# A helical minibinder for an archaeal dCTP deaminase

How do two helices hold a surface that mixes hydrocarbon, charged side chains and exposed backbone? Burying hydrocarbon pays, but a polar group stripped of water needs a new partner. That is the problem posed by this site on an archaeal dUMP-forming dCTP deaminase.

Our target sequence: MHSLRPISMALSNEDIRSYMHKGLLRFEPKVGEDQLGPASVDLTLDGKFWVFKKKYAKGKKPVDLSKTGFREATEEKNGPSLTLASGGMALGITKEKIFMPDDLIGTLEGRSRFARMGLAVHVTSALVQPGSENRQVLEIVNFAPFSVTIHEGMRISQIVFEKLATKTSKPYVKYGKVARKQ

Our starting binder, 72 residues long: GLEAFNREYSALEREYRRFLAQILAILQNNPGLSLETQFRYVDAVAEQTEEYQRRQREIFRKYAEDILAAAQ

Co-folded model of the target and the binder:
């Protein structure tokens, strides 16, 4: 049944460079070469945080950010750093606003080195939509038995890009879609 | 289509969040656990996070055509 679906392909750092050079993929602020991995772009932590009010900590029911109003559950804190006690939670945001082309899907991933220290960094939605123009909100939880301080400018997450690979040999459905796009 | 994508993605997110909440509750309700045991829970979170990210990528790839089409 699924033999006609294209396979997605991850972009290498050369593919990413090409997209940026052509103006198809853009970052504000611009990312440096030191932020490019073999197939990824490092994203940095901004100094704007949202911390959950005490009633949402200490083993109470999980906060579902899609159901609980974001502003009702959190309070904003700004500064060069944030210290999370053991079991503490916060939201952060990337400095980089990503201008996505229409032909790429972005996937946000945490960095393994922070996970090994007990700091889980993940996103409410790991999917960075084609055509979107957003900074990325990060969910940050400290599972370590000690306090952890995170700093503005830390390479807190990374993004990987994928596009559809070579199309199948059955083009009938594709003629309709491709023609309308062109 | 996009409905199936949203169902699979939402189910995976709920599973992962439930796991995180369970681990956090264990750690908070058992302050007497040894550091060795606490770090075993930390390792379990790291492993499940890697698995969660892998499964997310699989779902995104499975529905890539639908996601890209919806952006048009």
């Amino acid at each position: 049944m699924h033999s006609l679906r294209p396979i997605s392909m991850a972009l290498s750092n050369e593919d990413i460079r090409s997209y940026m050079h052509k103006g198809l993929l853009r970052f504000e602020p611009k990312v440096g070469e030191d932020q490019l991995g073999p197939a990824s772009v490092d994203l940095t932590l901004d100094g704007k945080f949202w911390v959950f009010k005490k009633k949402y900590a200490k083993g109470k029911k999980p906060v579902d950010l899609s159901k609980t109003g974001f502003r009702e559950a959190t309070e904003e804190k700004n500064g060069p750093s944030l210290t999370l006690a053991s079991g503490g939670m916060a939201l952060g945001i990337t400095k980089e606003k990503i201008f996505m082309p229409d032909d790429l899907i972005g996937t946000l991933e945490g960095r393994s080195r922070f996970a090994r220290m007990g700091l889980a960094v993940h996103v409410t939605s790991a999917l960075v939509q084609p055509g979107s123009e957003n900074r990325q909100v990060l969910e940050i939880v400290n599972f370590a038995p000690f306090s952890v301080t995170i700093h503005e400018g830390m390479r807190i997450s990374q993004i990987v890009f994928e596009k559809l690979a070579t199309k199948t040999s059955k083009p009938y459905v594709k003629y309709g879609k491709v023609a309308r796009k062109q | 289509g996009l409905e199936a994508f949203n169902r699979e993605y939402s189910a995976l997110e709920r599973e992962y969040r439930r796991f995180l909440a369970q681990i956090l509750a264990i750690l908070q309700n058992n302050p007497g656990l040894s550091l060795e045991t606490q770090f075993r829970y930390v390792d379990a979170v790291a492993e499940q996070t890697e698995e969660y990210q892998r499964r997310q990528r699989e779902i995104f790839r499975k529905y890539a055509e639908d996601i890209l089409a919806a952006a048009q």

Every structure and every shift in binding here comes from a model judging predicted interfaces, not from measurement. Changes are always in the binder, and each design is built on and compared with the best so far, which we call the reference.

## 1. Positions 20, 35, 65 and 68

If we introduce L to D at position 20, L to K at 35, E to V at 65 and L to V at 68, predicted binding weakens sharply. The model cannot place this binder reliably.

In the reference, L20 on helix 1 touches target F143. On helix 2, L35 meets target P145, E65 meets L164, and L68 lies among I105, P130 and L164. Charging two nonpolar contacts and shortening another could all hurt. We keep the starting binder.

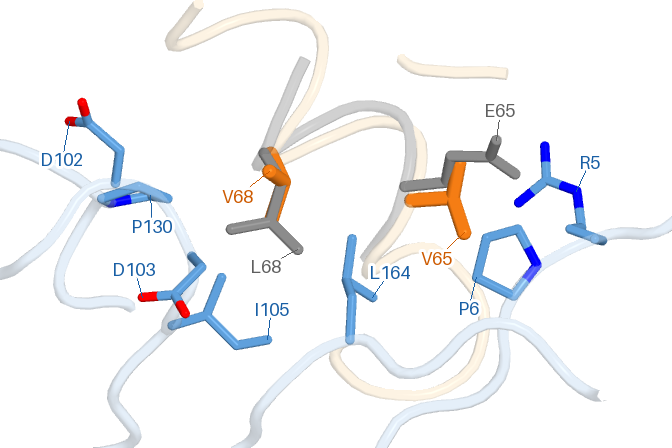
L to V at 68 and E to V at 65 near target P6, I105, P130 and L164, with old side chains gray, new ones orange and target residues blue. Here and below, any dashes link polar atoms that lie close in one sampled model; the text goes by what most predictions agree on, which may be fewer bonds.

## 2. Positions 20 and 47

In silico, L to M at position 20 with E to D at 47 should raise affinity.

M20 keeps the contact with target F143, which binder L27 now joins. On helix 2, E47 has no stable partner, whereas the shorter D47 forms a salt bridge with target R116, as does binder D43. Flexible packing and better charge pairing may both contribute. This becomes the reference.

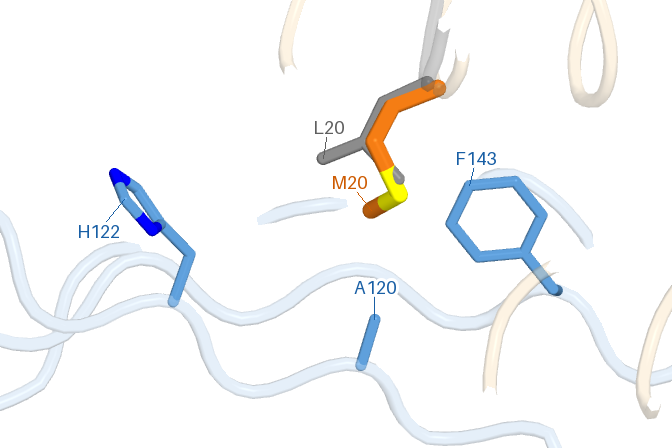
L to M at 20, with target A120, H122 and F143.

## 3. Position 49

The model says T to M at position 49 strengthens the interface.

Threonine here, midway along helix 2, makes no lasting contact. Methionine reaches target A115, and binder V42 gains R116, although L35 loses P145. The longer nonpolar side chain probably fills space that threonine leaves empty. M49 joins the reference.

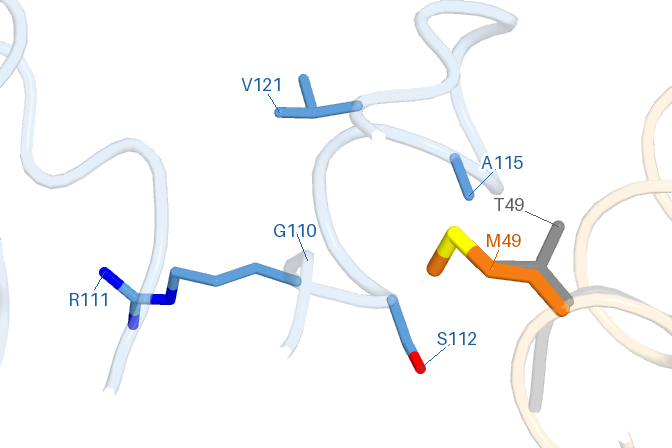
T to M at 49, with target S112, A115 and V121.

## 4. Positions 57 and 64

Here is the takeaway for R to P at position 57 with A to M at 64: predicted binding deteriorates badly.

R57 lies against target T107 and pairs with E109; proline does neither. M64 rests on target L164, which alanine only grazes, but the binder shifts and its F60 loses T107. A mid-helix proline, lacking a backbone NH, is the likelier culprit. The reference stands.

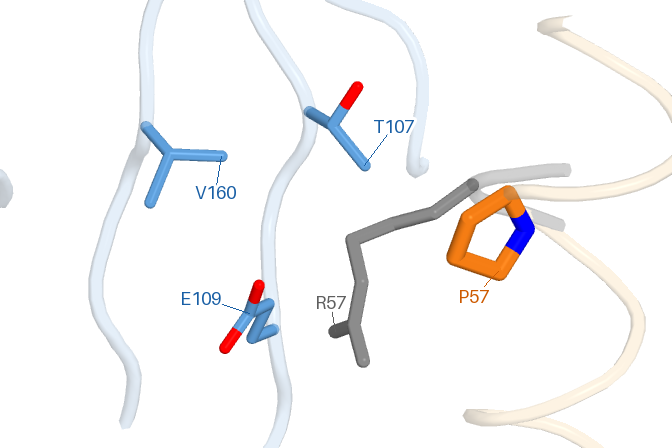
R to P at 57, with target T107, E109 and V160.

## 5. Positions 16, 52, 57 and 60

Y to R at position 16, Y to T at 52, R to Y at 57 and F to W at 60 leave a much weaker predicted binder, with no dependable pose.

In the reference, Y16 and Y52 touch target H122 from separate helices, and F60 sits on T107, A126 and L127. Those contacts and the salt bridge from R57 are disturbed together, so we cannot assign blame. We keep none of these.

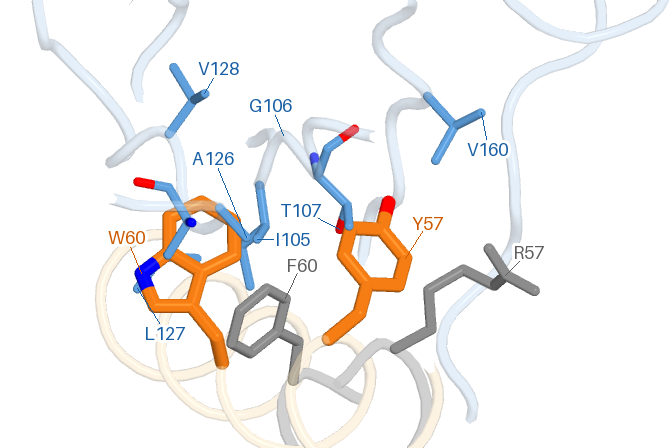
F to W at 60 and R to Y at 57, laid onto the earlier pose, with target T107, A126, L127 and V160.

## 6. Positions 9, 39, 60 and 72

If we make Y to I at position 9, F to Y at 39, F to D at 60 and Q to R at 72, modelled binding falls steeply.

I9 and the terminal R72 lose hydrogen bonds to the target backbone at A126 and D102. Y39 only skims target P145 and F146, where phenylalanine fits closely. D60 hydrogen-bonds to T107 but brings charge beside nonpolar L127, which may be costly. The reference is unchanged.

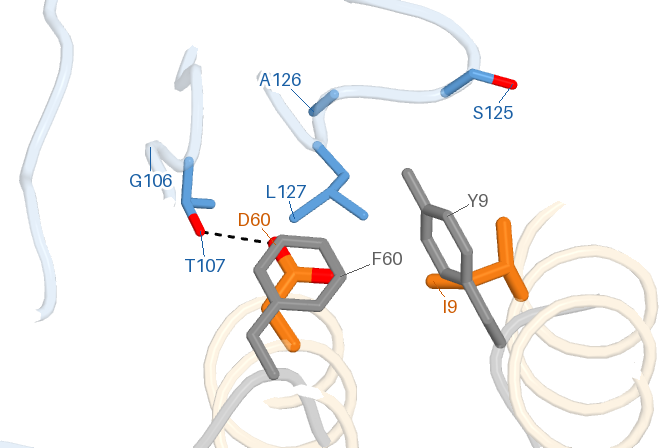
F to D at 60 and Y to I at 9, with target T107, A126 and L127.

## 7. Position 50

In silico, E to R at position 50 should lower affinity.

E50, on helix 2, hydrogen-bonds to target S112 and forms a salt bridge with R116. Arginine holds neither, and presumably sets like charges near each other. Because this change comes alone, it is direct evidence for keeping E50, and we do.

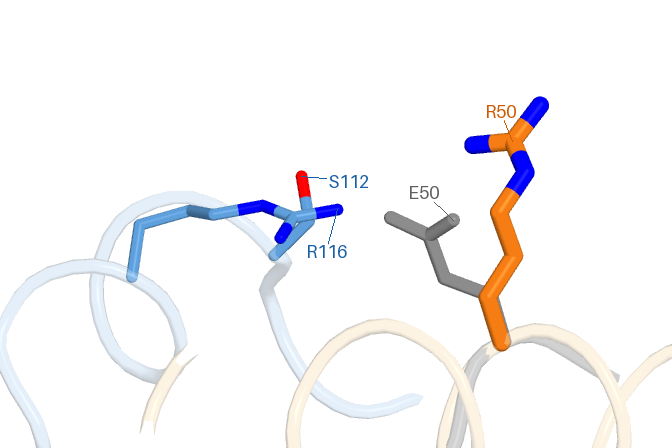
E to R at 50, with target S112 and R116.

## 8. Positions 9, 16, 65 and 68

The model says Y to M at position 9, Y to Q at 16, E to A at 65 and L to Y at 68 leave binding about level.

On helix 1, M9 trades its backbone hydrogen bond for packing on target L127, while Q16 leaves H122 for T124 and the backbone of V123. A65 scarcely reaches target P6, and Y68 retains only L164. Gains may offset losses, and the reference stays.

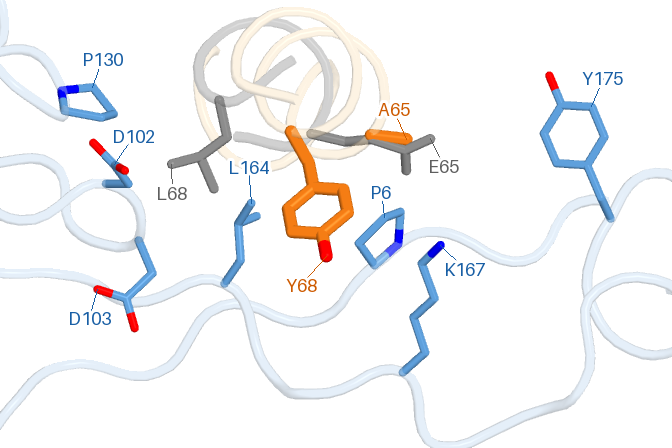
L to Y at 68 and E to A at 65, with target P6, D103, P130 and L164.

## 9. Position 65

The takeaway for E to P at position 65 is that predicted binding holds steady.

Proline touches target P6 and L164 just as glutamate does. Binder D66 gains a salt bridge with target R5, while R57 slips off T107. Late in helix 2, proline appears tolerable, but we do not adopt it here.

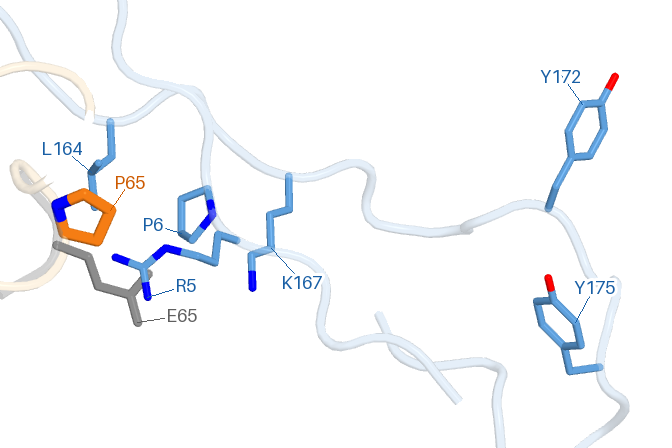
E to P at 65, with target R5, P6 and L164.

## 10. Position 13

E to D at position 13 leaves an equally good binder, as far as the model can tell.

E13, on helix 1, just brushes target T124; D13 hydrogen-bonds to H122. The new bond may only repay the cost of shedding water. We keep E13.

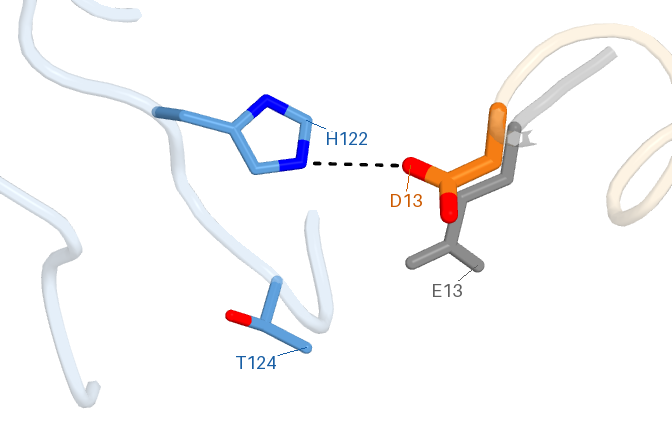
E to D at 13, with target H122 and T124.

## 11. Positions 45 and 53

If V to Y at position 45 and Q to K at 53 go in, binding is expected to weaken greatly.

Y45 adds target A115 and A120 to valine's contact with F143, but binder V42 loses F143. K53 preserves glutamine's contacts with target E109 and the G110 backbone. Crowding by tyrosine is possible, though the contacts do not explain so large a drop. We discard both.

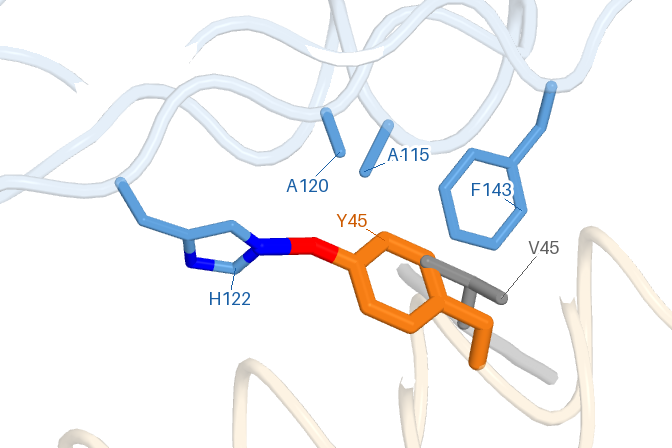
V to Y at 45, with target A115, A120, H122 and F143.

## 12. Positions 9 and 24

In silico, Y to F at position 9 with L to E at 24 should lower affinity substantially.

F9 lacks the hydroxyl that bonds to target A126, but design 8 tolerates losing that bond. Suspicion therefore falls on E24, which still touches target F143 but offers its ring a carboxylate in place of leucine's hydrocarbon. The reference holds.

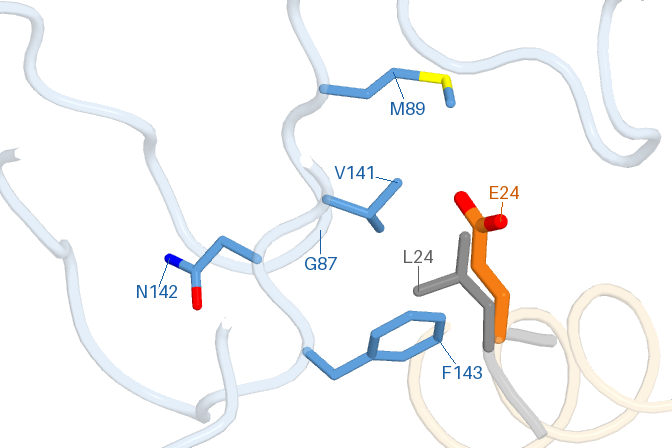
L to E at 24, with target G87, V141 and F143.

## 13. Positions 6, 49, 60 and 65

The model says N to D at position 6, M to T at 49, F to N at 60 and E to D at 65 leave binding roughly intact.

Position 6 has no steady partner either way, and T49 gives up target A115. N60 hydrogen-bonds to T107 and still touches L127, while D65 pairs with R5. These polar gains may compensate for lost packing, and evidently position 60 need not be aromatic. Nothing carries forward.

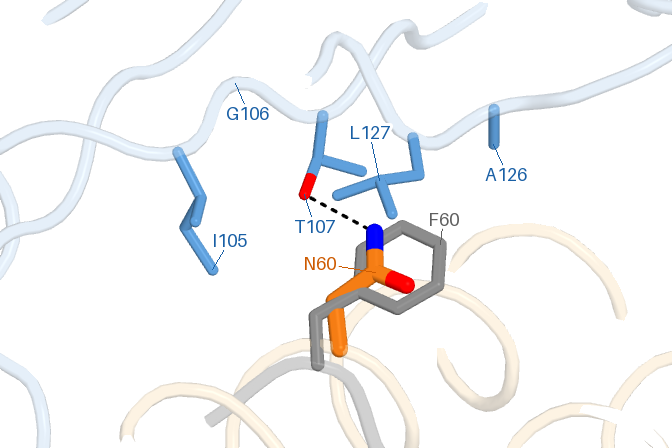
F to N at 60, with target T107, A126 and L127.

## 14. Positions 39, 46, 57 and 65

The takeaway for F to I at position 39, A to W at 46, R to L at 57 and E to N at 65: predicted binding deteriorates severely, and no trustworthy pose emerges.

In the reference, little A46 sits against target A115 and R116, so tryptophan may not fit. The ring on target P145 and F146 and the charge facing E109 also disappear, confounding the explanation. We keep the reference.

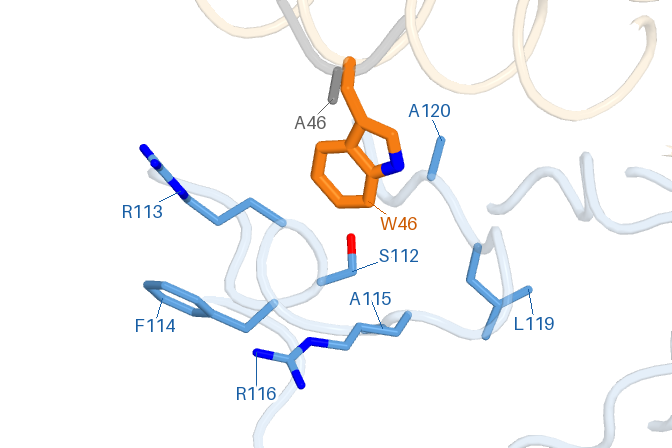
A to W at 46, with target S112, A115 and R116.

## 15. Positions 5, 42, 46 and 53

F to L at position 5, V to I at 42, A to W at 46 and Q to K at 53 leave a far weaker binder in the prediction.

L5 loses target L127, I42 loses R116, and K53 hardly reaches E109 or G110. W46 adds target S112, yet binder D47 loses its salt bridge and M49 leaves A115. Bulk at 46 may be displacing its neighbors, though no design tests it alone. All four are dropped.

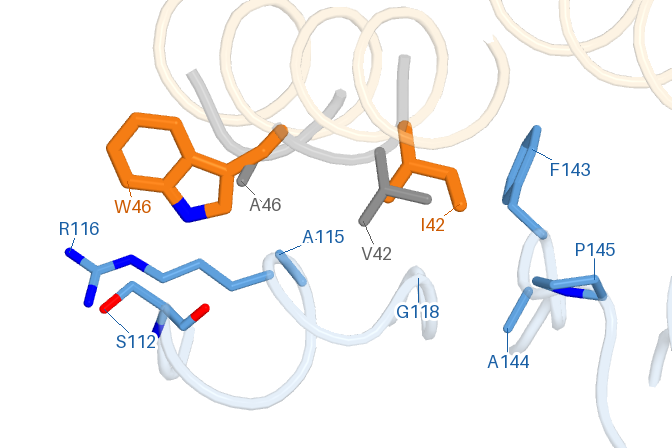
V to I at 42 and A to W at 46, with target A115, R116, G118 and F143.

## 16. Positions 23, 24, 43 and 47

If we introduce I to V at position 23, L to E at 24, D to Q at 43 and D to E at 47, computed binding weakens markedly.

V23 and E24 still touch target F143, again placing charge beside the ring. Q43 reduces a salt bridge with target R116 to a hydrogen bond, and E47 makes only glancing contact there. Both patches plausibly suffer, and the reference stays.

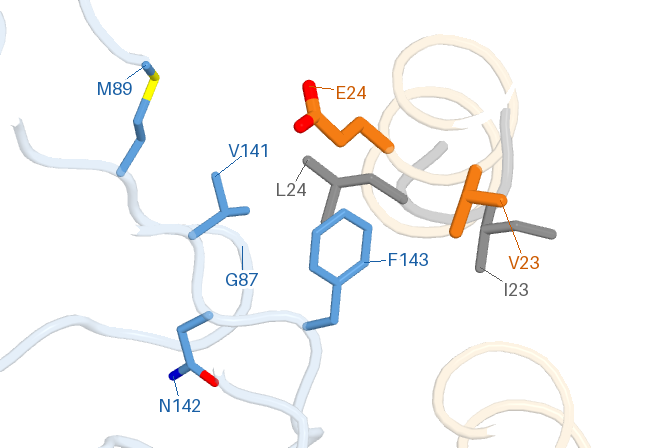
L to E at 24 and I to V at 23, with target G87, V141 and F143.

## 17. Positions 9, 52, 56 and 65

In silico, Y to D at position 9, Y to F at 52, Q to R at 56 and E to P at 65 should raise affinity.

D9 gives up the bond to target A126, while F52 keeps H122 and P65 keeps P6 and L164. Where Q56 merely grazes target A126, R56 lies against it and hydrogen-bonds to the backbone of L108 and V123. Arginine's reach toward backbone carbonyls is an attractive explanation, but it is never isolated. All four enter the reference.

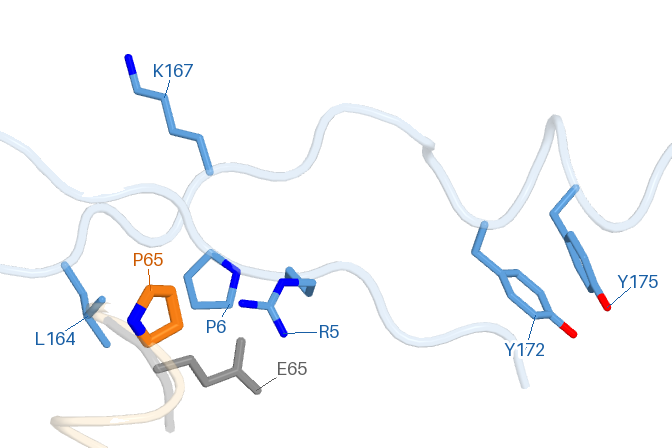
E to P at 65, with target R5, P6 and L164.

## What this target wants

Design 17 is the best overall, with a confidently modelled interface and predicted binding far above the start. It carries D9, M20, D47, M49, F52, R56 and P65.

Its sequence: GLEAFNREDSALEREYRRFMAQILAILQNNPGLSLETQFRYVDAVADQMEEFQRRRREIFRKYAPDILAAAQ

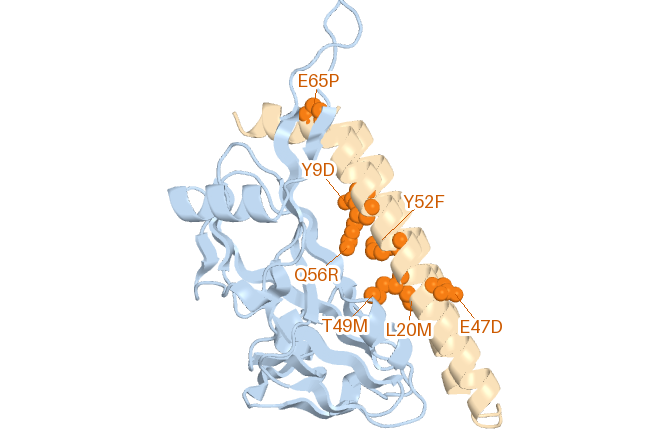
The final complex, with the target pale blue, the binder pale orange and side chains that differ from the start as orange spheres.

The predictions favor nonpolar binder residues at 20, 23, 24, 27, 42 and 45 around target F143, with F39 on P145 and F146. They favor a small residue at 46 and methionine at 49 against target A115, and the acids D43, D47 and E50 facing R116.

Farther along helix 2, the best model uses binder Q53 and R56 to bond to target backbone, R57 to pair with E109, and F60, I67 and L68 to cover the strip from T107 and L127 to P130 and L164. Positions 9 and 65 appear permissive.

The clearest thing to avoid is arginine at 50. Charge beside target F143, bulky rings at 45 or 46, lysine at 53 and replacement of R57 also accompany large predicted losses, though always alongside other changes.